Reshaping an antibody interface on a glyoxalase

The starting design is an antibody Fv that sits across the C-terminal part of a glyoxalase from an unclassified member of the Paracoccaceae. Nothing here rests on experiment: the structures and binding outcomes are all predictions.

Target: MRLDHIQLAIPQDSEDTCREFWVHCLQFKEIEKPENLKLRGGAWFHKEAVEIHLGVETPFFAAKKAHPGIAVKDIHALAGHLEQQGFSVIWDTALPDRDRFFTTDPVGNRIEFLGDT

Starting design: VH: EVQLQESGPSLVKPSQTLSLTCSVTGDSSKFYEWSWIRKFPGNKLEYMGYIYFIGITGYHPSLKSRISITRDTSKNQHYLQLSSVTTEDTATYYCANFPLYYWGEGTLVTVSA VL: DIVLTQSPATLSVTPGDSVSLSCRASQSIKFALHWYQQKSHESPRLLIKYASELESGIPSRFSGSGSGTDFTLSINSVETEDFGMYFCQQKVGELWTFGGGTKLEIK

Structure prediction before any mutation:
């Protein structure tokens, strides 16, 4: 088995705001949704082995605990880039063998980034 | 570039609410989180809390019962309210962007009868 | 709470001297430490991020070192514009804390 994608909930009409994070900051590529799903709103993004789907949920409530964990090659460069773009970076020391930080996407979803070991 | 400026009363009486405004000018379109920091007499700095652009806030635990950080995106402003002040709240108050790259000039607030 | 202890509280030097300022954390913060300078009547300015990364536009006479609990800010050949307050700040979790500061003053 392999992970195919992760879906995150977003509020109605927030796709452009989310593109600032996923496309402009993180340099994900937006991929075309199947035509029959385009009317639901949302957006799909891909970078390397990671595929993220944003799905509109009404009413919207960001999960407090559930989040994706994304491994990156240069976690320090990514953190610096996110900070320079004004996004949250909250470092954590709970994993002695790995560096990691949490960020929040533009609509309140928690995202975890981890360095490679 | 982003410029921040604090404004509000320089003198507040004990038990009242301290209210400050942070006005942001310049290109703030890429900054999603704003913070308040204060500097006490004796040069001690305290991170007070933040507001994320969708209204999520985080506060220093010692202030949680008294602090409120809010914003008005149409005015490009962020607000600090600190209730039930005492003379120990006398400090210079700064607003800043996350992660504290750009700071306002600071405003001294004295709490005195 | 993570407590940052800076030493010395005051350091009196002559321009041209080289100095080191200490910041000690009450528990490991790995590399998540920043250094700020605050001159009289100015806002704080970021000097060093993540213990050792020099911020753009900061003179190369400033450098940072250390990890875990023990960190050092070094100024090689202090210039007259360097006098002022120096603060360390840790960035672990949501409760960020500052050190008490070191005042760098002219002898």
């Amino acid at each position: 088995m392999r992970l195919d994608h992760i879906q995150l909930a977003i509020p109605q009409d927030s796709e452009d705001t989310c593109r600032e994070f996923w496309v402009h900051c993180l340099q994900f590529k937006e991929i075309e949704k199947p035509e029959n799903l385009k009317l639901r709103g949302g957006a799909w993004f891909h970078k390397e082995a990671v595929e993220i789907h944003l799905g509109v949920e009404t009413p919207f409530f960001a999960a407090k605990k559930a989040h994706p964990g994304i491994a990156v090659k240069d976690i320090h460069a990514l953190a610096g880039h996110l900070e320079q773009q004004g996004f949250s970076v909250i470092w954590d020391t709970a994993l002695p063998d790995r560096d990691r930080f949490f960020t929040t996407d533009p609509v309140g979803n928690r995202i975890e980034f981890l360095g490679d070991t | 570039e982003v410029q921040l400026q604090e404004s509000g009363p320089s003198l507040v009486k004990p038990s009242q609410t301290l209210s400050l405004t942070c006005s942001v000018t310049g290109d703030s379109s890429k900054f999603y989180e704003w913070s308040w920091i204060r500097k006490f007499p004796g040069n001690k700095l305290e991170y007070m809390g933040y507001i994320y652009f969708i209204g999520i806030t985080g506060y220093h635990p010692s202030l949680k019962s008294r602090i409120s950080i809010t914003r008005d995106t149409s005015k490009n402003q962020h607000y600090l309210q600190l209730s039930s002040v005492t003379t120990e709240d006398t400090a210079t108050y700064y607003c800043a962007n996350f992660p504290l790259y750009y700071w306002g000039e600071g405003t001294l607030v004295t709490v005195s009868a | 709470d993570i407590v940052l202890t800076q030493s010395p509280a005051t350091l009196s030097v002559t321009p041209g001297d080289s100095v080191s300022l200490s910041c000690r954390a009450s528990q490991s913060i790995k590399f998540a430490l920043h250094w700020y300078q605050q001159k009289s009547h100015e806002s704080p300015r970021l000097l060093i991020k993540y213990a050792s990364e020099l911020e753009s536009g900061i003179p190369s006479r400033f450098s940072g070192s250390g990890s875990g609990t023990d960190f050092t800010l070094s100024i090689n050949s202090v210039e007259t514009e360097d006098f002022g307050m120096y603060f360390c700040q840790q960035k672990v979790g949501e409760l960020w804390t500052f050190g008490g500061g070191t005042k760098l003053e002219i002898k």

Binder residues carry H: or L: for the heavy or light chain, and unprefixed residues are the target's. Numbering is sequential along each chain, with no antibody scheme applied.

CDR-H2 lies over Thr104, Pro106 and Val107, while CDR-H3 rests on Glu83, Ser88 and Val89. The light chain gathers around Trp91, with one lysine reaching to Glu83 and another to Asp99. Each round makes swaps in the parent sequence, the best design so far, and is judged against it.

Round 1 pairs L:Y50F with L:K91L. L:Tyr50 hydrogen-bonds to and lies against Glu83 and Trp91, and L:Lys91 forms a salt bridge with Glu83. The prediction flags a large affinity loss, so the parent stays. The variant cannot be placed reliably. Removing two polar partners from one carboxylate is a plausible cause, though their shares cannot be separated.

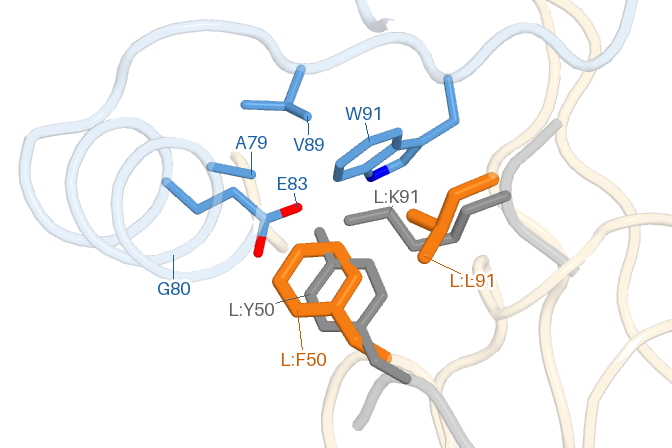
L:Y50F and L:K91L near Glu83 and Trp91, with old side chains gray, new ones orange and target residues blue. In every panel, a dashed line is a polar contact in that particular model; only those that persist from model to model count as bonds in the text.

Round 2 tries H:Y52W and H:F98L. H:Tyr52 leans on Thr104 and hydrogen-bonds to its backbone, while H:Phe98 covers Ser88 and Val89. The predicted outcome is a loss of affinity, and both are dropped. With no dependable model of the complex, the cause stays open.

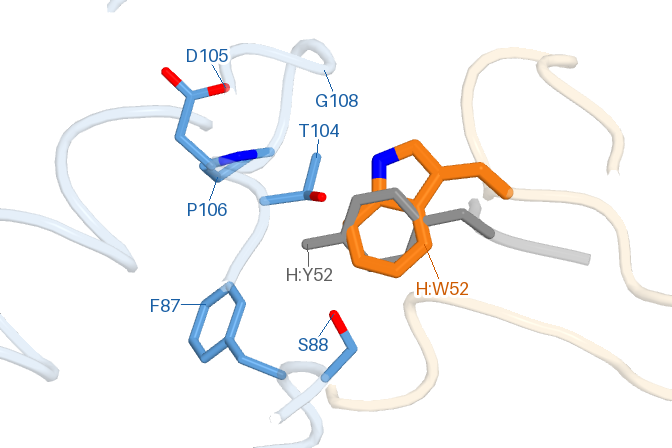
H:Y52W beside Ser88, Thr104 and Pro106.

Round 3 makes H:Y52E alone, replacing that same tyrosine on Thr104. The variant probably binds far worse, by the prediction, and is discarded. Again no trustworthy pose emerges; either the missing ring or the added charge could be responsible.

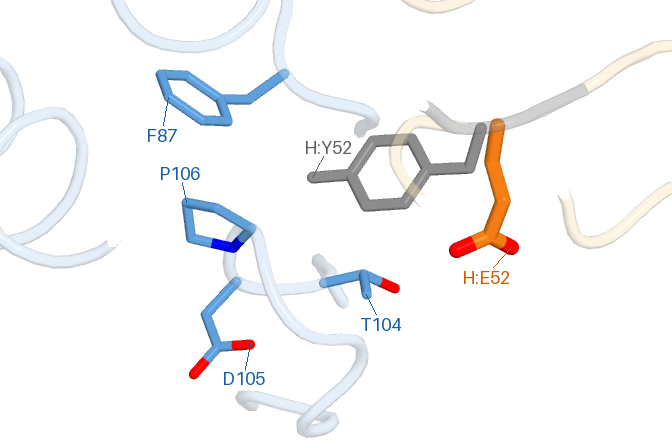
H:Y52E with Phe87, Thr104 and Pro106.

Round 4 introduces H:I54S, where the isoleucine rests on Pro106 and Val107. The calculation flags a large affinity gain, and this becomes the parent sequence. Serine retains only Val107, but H:Ile56 now meets Gly108 and H:Pro99 reaches Gly86 and Phe87, while H:Phe98 leaves Ser88. A smaller side chain may let the heavy chain settle better against this turn.

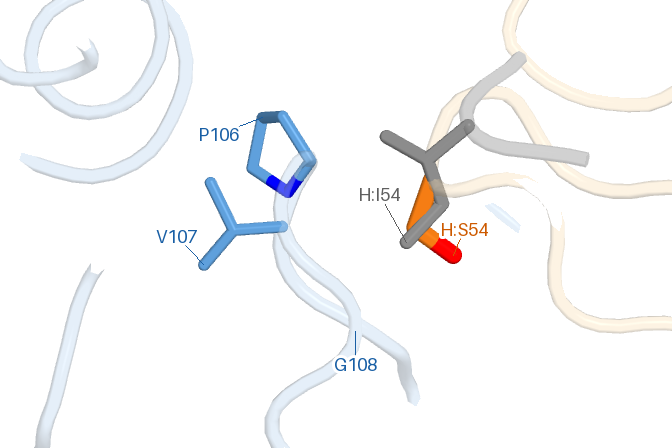
H:I54S beside Pro106, Val107 and Gly108.

Round 5 combines H:S29P and H:P99S. H:Ser29 has no lasting contact, and H:Pro99 lies on Gly86 and Phe87. The predicted outcome is a gain of affinity, and both carry forward. H:Pro29 takes up Gly86, while H:Ser99 grazes Glu83. H:Lys30 gains a salt bridge to Glu20 and H:Phe31 meets Glu20 and Phe87, although H:Tyr32 loses some packing. A repositioned CDR-H1 may explain the gain, but neither swap can claim it alone.

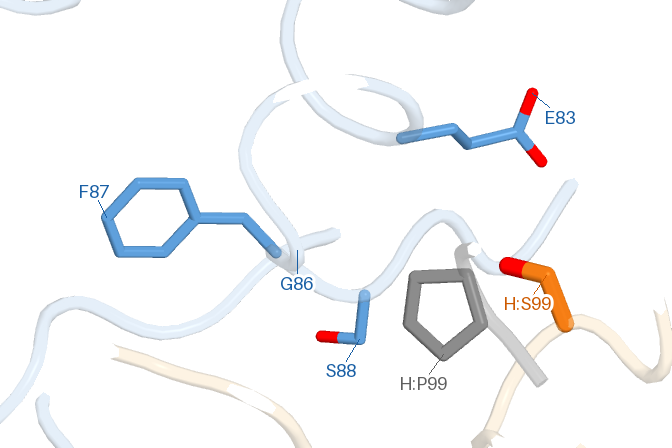
H:P99S near Glu83, Gly86 and Phe87.

Round 6 makes H:Y52E in this new parent, where the tyrosine sits against Ser88 and Thr104. The variant is expected to bind worse and is not kept. Glutamate hydrogen-bonds to Thr104 and still lies against it, but the Ser88 contact goes. Apparently that bond does not repay exchanging a ring for a charge here.

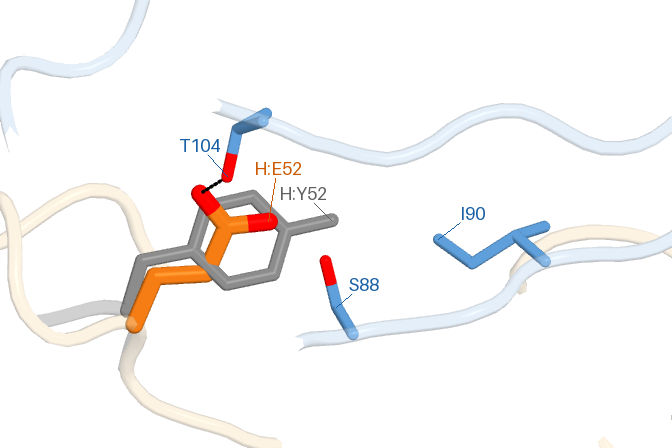
H:Y52E with Ser88, Ile90 and Thr104.

Round 7 joins H:Y52E to H:F53Y, changing the tyrosine on Ser88 and Thr104 and the phenylalanine on Pro106. The model flags an affinity loss, leaving the parent unchanged. H:Glu52 hydrogen-bonds to both Ser88 and Thr104, and H:Tyr53 stays on Pro106. Some packing appears elsewhere, but H:Pro29 leaves Gly86 and H:Lys30 loses its salt bridge, which may outweigh the additions.

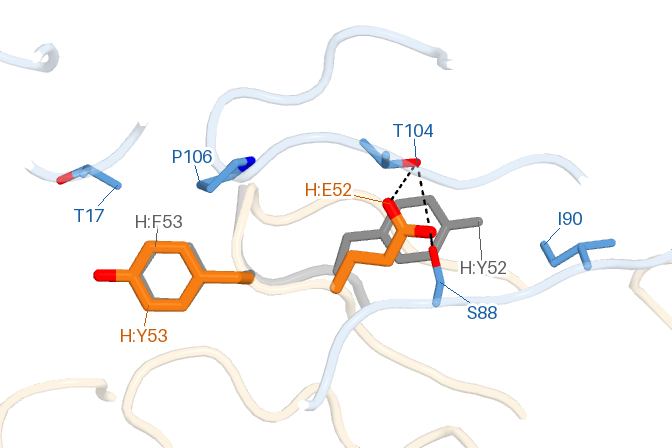
H:Y52E and H:F53Y near Ser88, Thr104 and Pro106.

Round 8 groups H:E33A, H:Y52E and H:G58S. H:Glu33 hydrogen-bonds to the Ser88 backbone, H:Tyr52 touches Ser88 and Thr104, and H:Gly58 has no regular partner on the target. The predicted outcome is improved affinity, and all three enter the parent sequence. H:Glu52 bonds to Ser88 and Thr104, H:Ala33 and H:Tyr32 make main-chain hydrogen bonds with Gly86, and H:Tyr50 reaches Ile90. H:Ser58 makes no steady contact, and H:Pro29 and H:Phe31 lose some packing.

Every earlier H:Glu52 variant also carried H:Glu33, and both positions reach Ser88. Removing one carboxylate may therefore spare the other from repulsion. That is an inference, since H:G58S arrives at the same time.

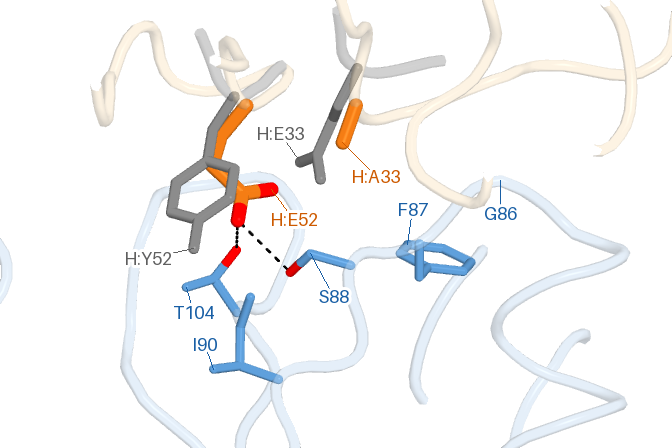
H:Y52E and H:E33A with Gly86, Ser88 and Thr104.

Round 9 tries H:Y32N and L:A32L. H:Tyr32 has its main-chain bond to Gly86 and rests on Phe87 and Pro106; L:Ala32 makes no persistent contact. This variant probably binds better, by the calculation, and becomes the parent. H:Asn32 only brushes Gly86, but L:Leu32 reaches Trp91, H:Pro29 settles on Gln85 and Gly86, and H:Phe31 meets Thr17. Extra hydrophobic cover on the indole, a better-seated CDR-H1, or both could account for it.

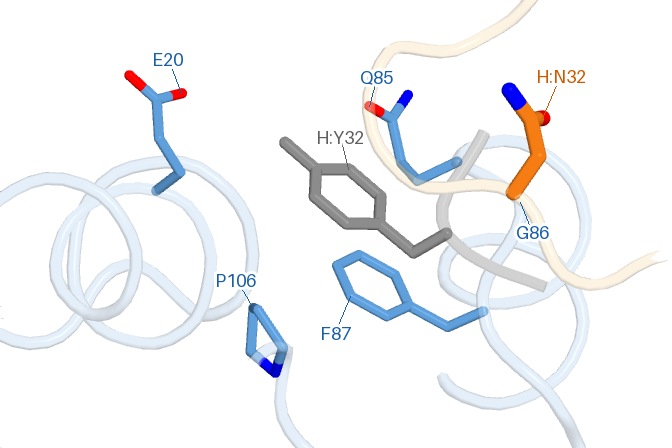
H:Y32N near Gly86, Phe87 and Pro106.

Round 10 makes H:N32S and L:F31M. The asparagine brushes Gly86, and the phenylalanine contacts His76, Trp91 and Asp99. The prediction flags essentially no change in affinity, so the parent stands. Serine also just brushes Gly86, while methionine keeps only His76. The Glu20 salt bridge and a bond to the Arg98 backbone also go, so the contacts do not explain the tie.

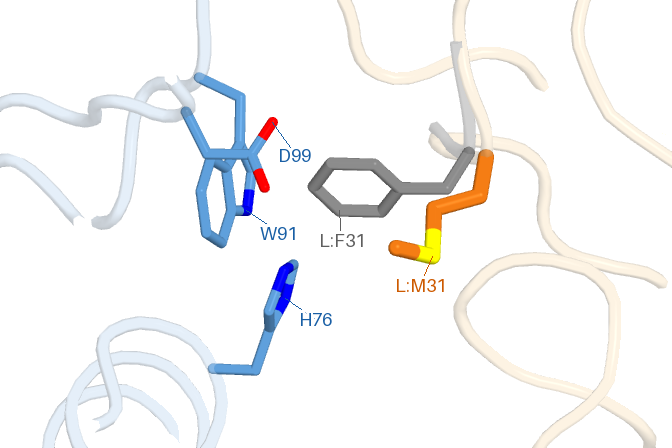
L:F31M with His76, Trp91 and Asp99.

Round 11 brings H:F98Y, L:K30E and L:Y50W. H:Phe98 covers Ser88 through Ile90, and L:Tyr50 bonds to Glu83 and Trp91. L:Lys30 lies along Thr93, bonds to the Leu95 and Arg98 backbones and pairs with Asp99. The predicted outcome is a large loss of affinity, and none is kept. H:Tyr98 adds a bond to the Val89 backbone, but L:Trp50 merely rests on Trp91, and L:Glu30 puts negative charge beside Asp99. H:Ser99 also loses a bond to Glu83. Repulsion and a poorly satisfied Glu83 are likely contributors.

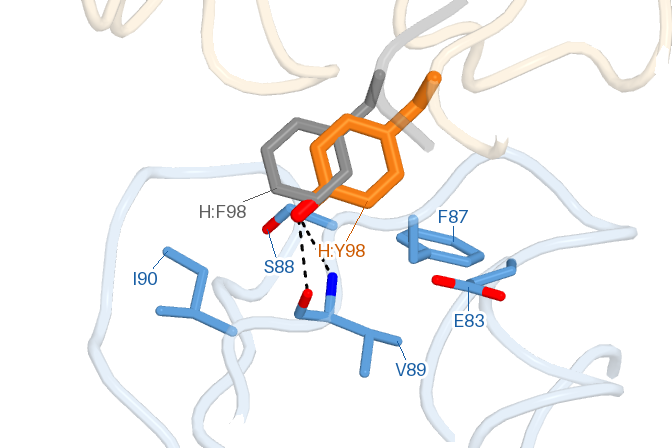
H:F98Y near Glu83, Ser88, Val89 and Ile90.

Round 12 pairs H:Y50W with H:S54D, replacing residues on Ile90 and Val107 respectively. The variant is predicted to bind far worse and is set aside. Tryptophan stays on Ile90, and aspartate touches Val107 and Gly108 as H:Ile56 leaves Gly108. These changes look modest for such a drop; desolvating an aspartate or accommodating a bulkier ring may be the cost.

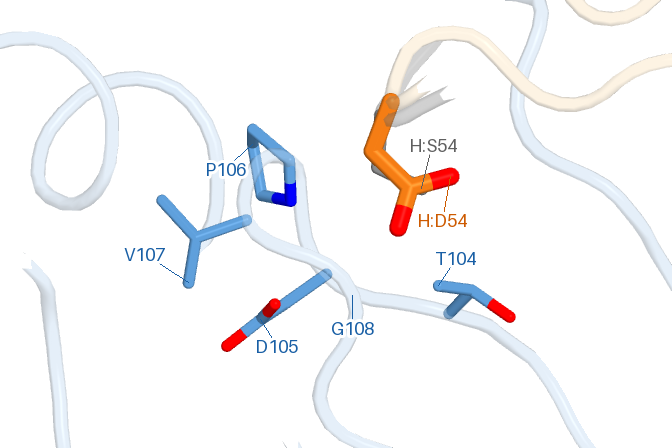
H:S54D beside Asp105, Val107 and Gly108.

Round 13 combines H:F31I, H:F53V and L:Y50Q. H:Phe31 touches Thr17, Glu20, Phe87 and Pro106, H:Phe53 shares Pro106, and L:Tyr50 bridges Glu83 and Trp91. The calculation flags an affinity loss, and the parent remains. Valine keeps Pro106, but isoleucine only skims Gly86, and glutamine bonds to His76 instead. The smaller side chains presumably cannot cover what three rings did.

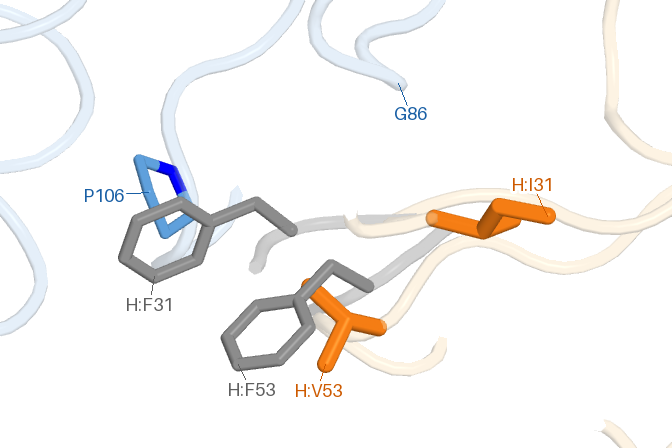
H:F31I and H:F53V near Gly86 and Pro106, with the old binder superposed on the new pose.

Round 14 tries H:Y101F and L:K30R. H:Tyr101 hydrogen-bonds to Glu83, and L:Lys30 holds the loop from Thr93 to Asp99. The predicted outcome is roughly unchanged affinity, and neither is adopted. Phenylalanine stays against Glu83 without the bond, while arginine preserves the lysine's contacts and adds a bond to the Thr93 backbone. Both swaps seem tolerated, though opposing effects could be cancelling.

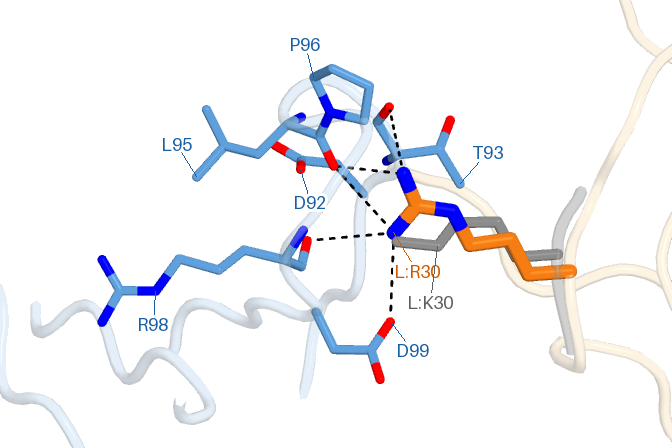
L:K30R with Thr93, Leu95, Arg98 and Asp99.

Round 15 makes H:A33D and L:Y50H. The alanine bonds to Gly86 through its main chain, and the tyrosine bonds to Glu83 and Trp91. The variant probably binds far worse, according to the model, and is dropped. Aspartate keeps the Gly86 bond and adds one to the Ser88 backbone, while histidine hardly reaches Trp91. Losing the tyrosine's bonds could hurt, as could restoring an acid near H:Glu52.

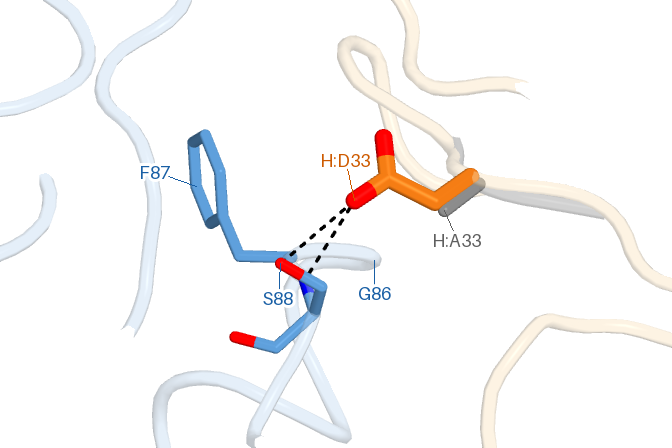
H:A33D beside Gly86, Phe87 and Ser88.

Round 16 introduces H:E52L and L:I29G. H:Glu52 bonds to Ser88 and Thr104, and L:Ile29 grazes Thr93. The prediction flags a large affinity loss, so the parent is retained. Glycine has no stable contact, and leucine turns up on Trp91, previously light-chain territory. With the Glu20 salt bridge and Gly86 bond also gone, the Fv appears to have shifted, perhaps through a lost polar anchor or a looser CDR-L1.

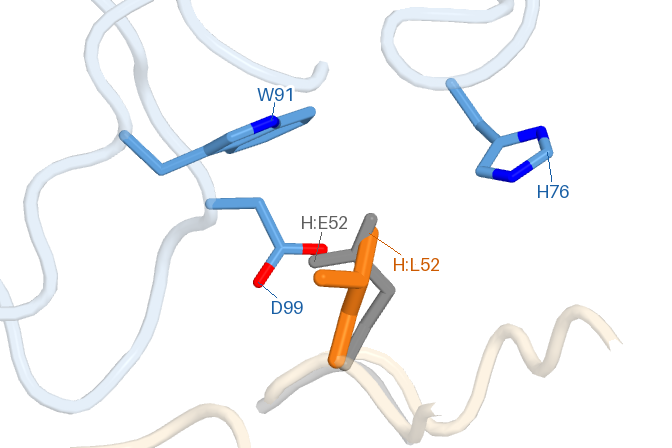
H:E52L near His76, Trp91 and Asp99, with the old binder superposed on the new pose.

Round 17 groups H:N32T, L:F31Y and L:L32F. H:Asn32 brushes Gly86, L:Phe31 contacts His76, Trp91 and Asp99, and L:Leu32 lies on Trp91. The predicted outcome is about the same affinity, and the parent stays. Threonine remains marginal, L:Tyr31 bonds to His76 and Asp99, and L:Phe32 covers Trp91 and Thr93. H:Ser99 and H:Tyr101 both lose their bonds to Glu83, which may offset those gains.

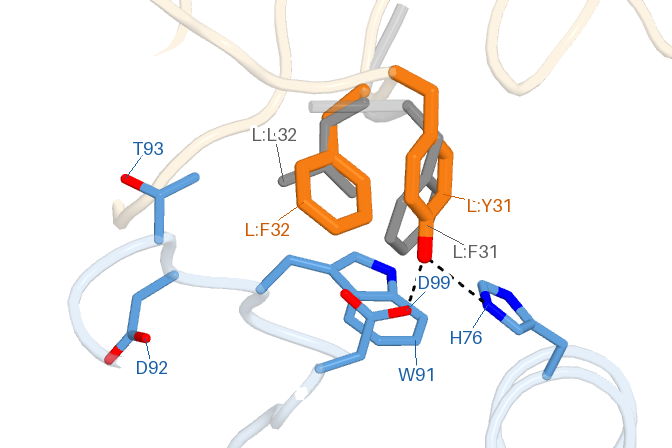
L:F31Y and L:L32F with His76, Trp91, Thr93 and Asp99.

Round 18 pairs L:I29K with L:K30N. The isoleucine grazes Thr93, while the lysine engages Thr93, Asp99 and the Leu95 and Arg98 backbones. The variant is expected to bind worse and is not kept. L:Lys29 rests on Thr93 without a salt bridge, L:Asn30 just skims Thr93 and Pro96, and L:Phe31 leaves Asp99. A positive charge one position over seems to be no substitute.

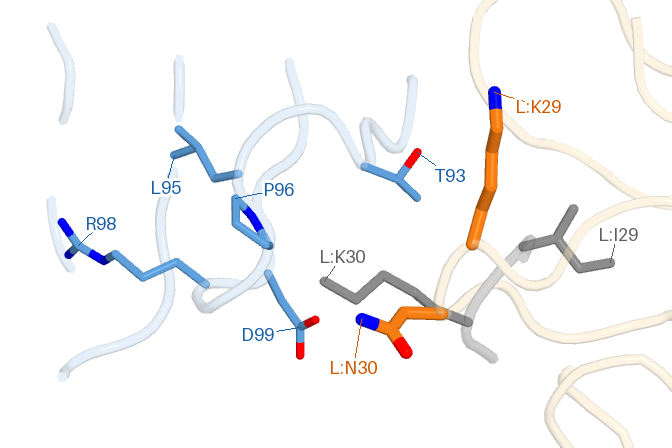
L:K30N and L:I29K near Thr93, Pro96 and Asp99.

The best design overall comes from round 9 and is predicted to bind far better than the start, with a confidently modelled interface. It carries H:S29P, H:Y32N, H:E33A, H:Y52E, H:I54S, H:G58S, H:P99S and L:A32L.

Final design: VH: EVQLQESGPSLVKPSQTLSLTCSVTGDSPKFNAWSWIRKFPGNKLEYMGYIEFSGITSYHPSLKSRISITRDTSKNQHYLQLSSVTTEDTATYYCANFSLYYWGEGTLVTVSA VL: DIVLTQSPATLSVTPGDSVSLSCRASQSIKFLLHWYQQKSHESPRLLIKYASELESGIPSRFSGSGSGTDFTLSINSVETEDFGMYFCQQKVGELWTFGGGTKLEIK

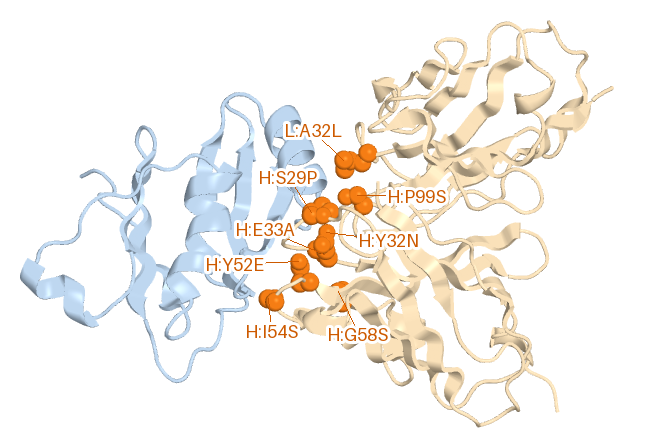
The final complex, with the target pale blue, the binder pale orange and side chains that differ from the start as orange spheres.

On the light chain, the predictions favor lysine or arginine at L:30 to meet Asp99 and the adjoining backbone, and hydrophobic side chains at L:31 and L:32, where there is some latitude, to cover His76 and Trp91. They favor tyrosine at L:50, bridging Glu83 and Trp91. Every variant replacing it fares worse, though each has other swaps too.

On the heavy chain, they favor a small, neutral serine at H:54, the only gain traced to a single swap. Glutamate at H:52 suits Ser88 and Thr104 when accompanied by H:Ala33 and H:Ser58. Phenylalanines at H:31, H:53 and H:98 cover Phe87 through Ile90 and Pro106, with H:Pro29 on Gly86 and H:Ser99 at Glu83. The things to avoid appear to be acids at both H:33 and H:52, negative charge at L:30 and possibly H:54, and stripping Glu83 of its light-chain partners.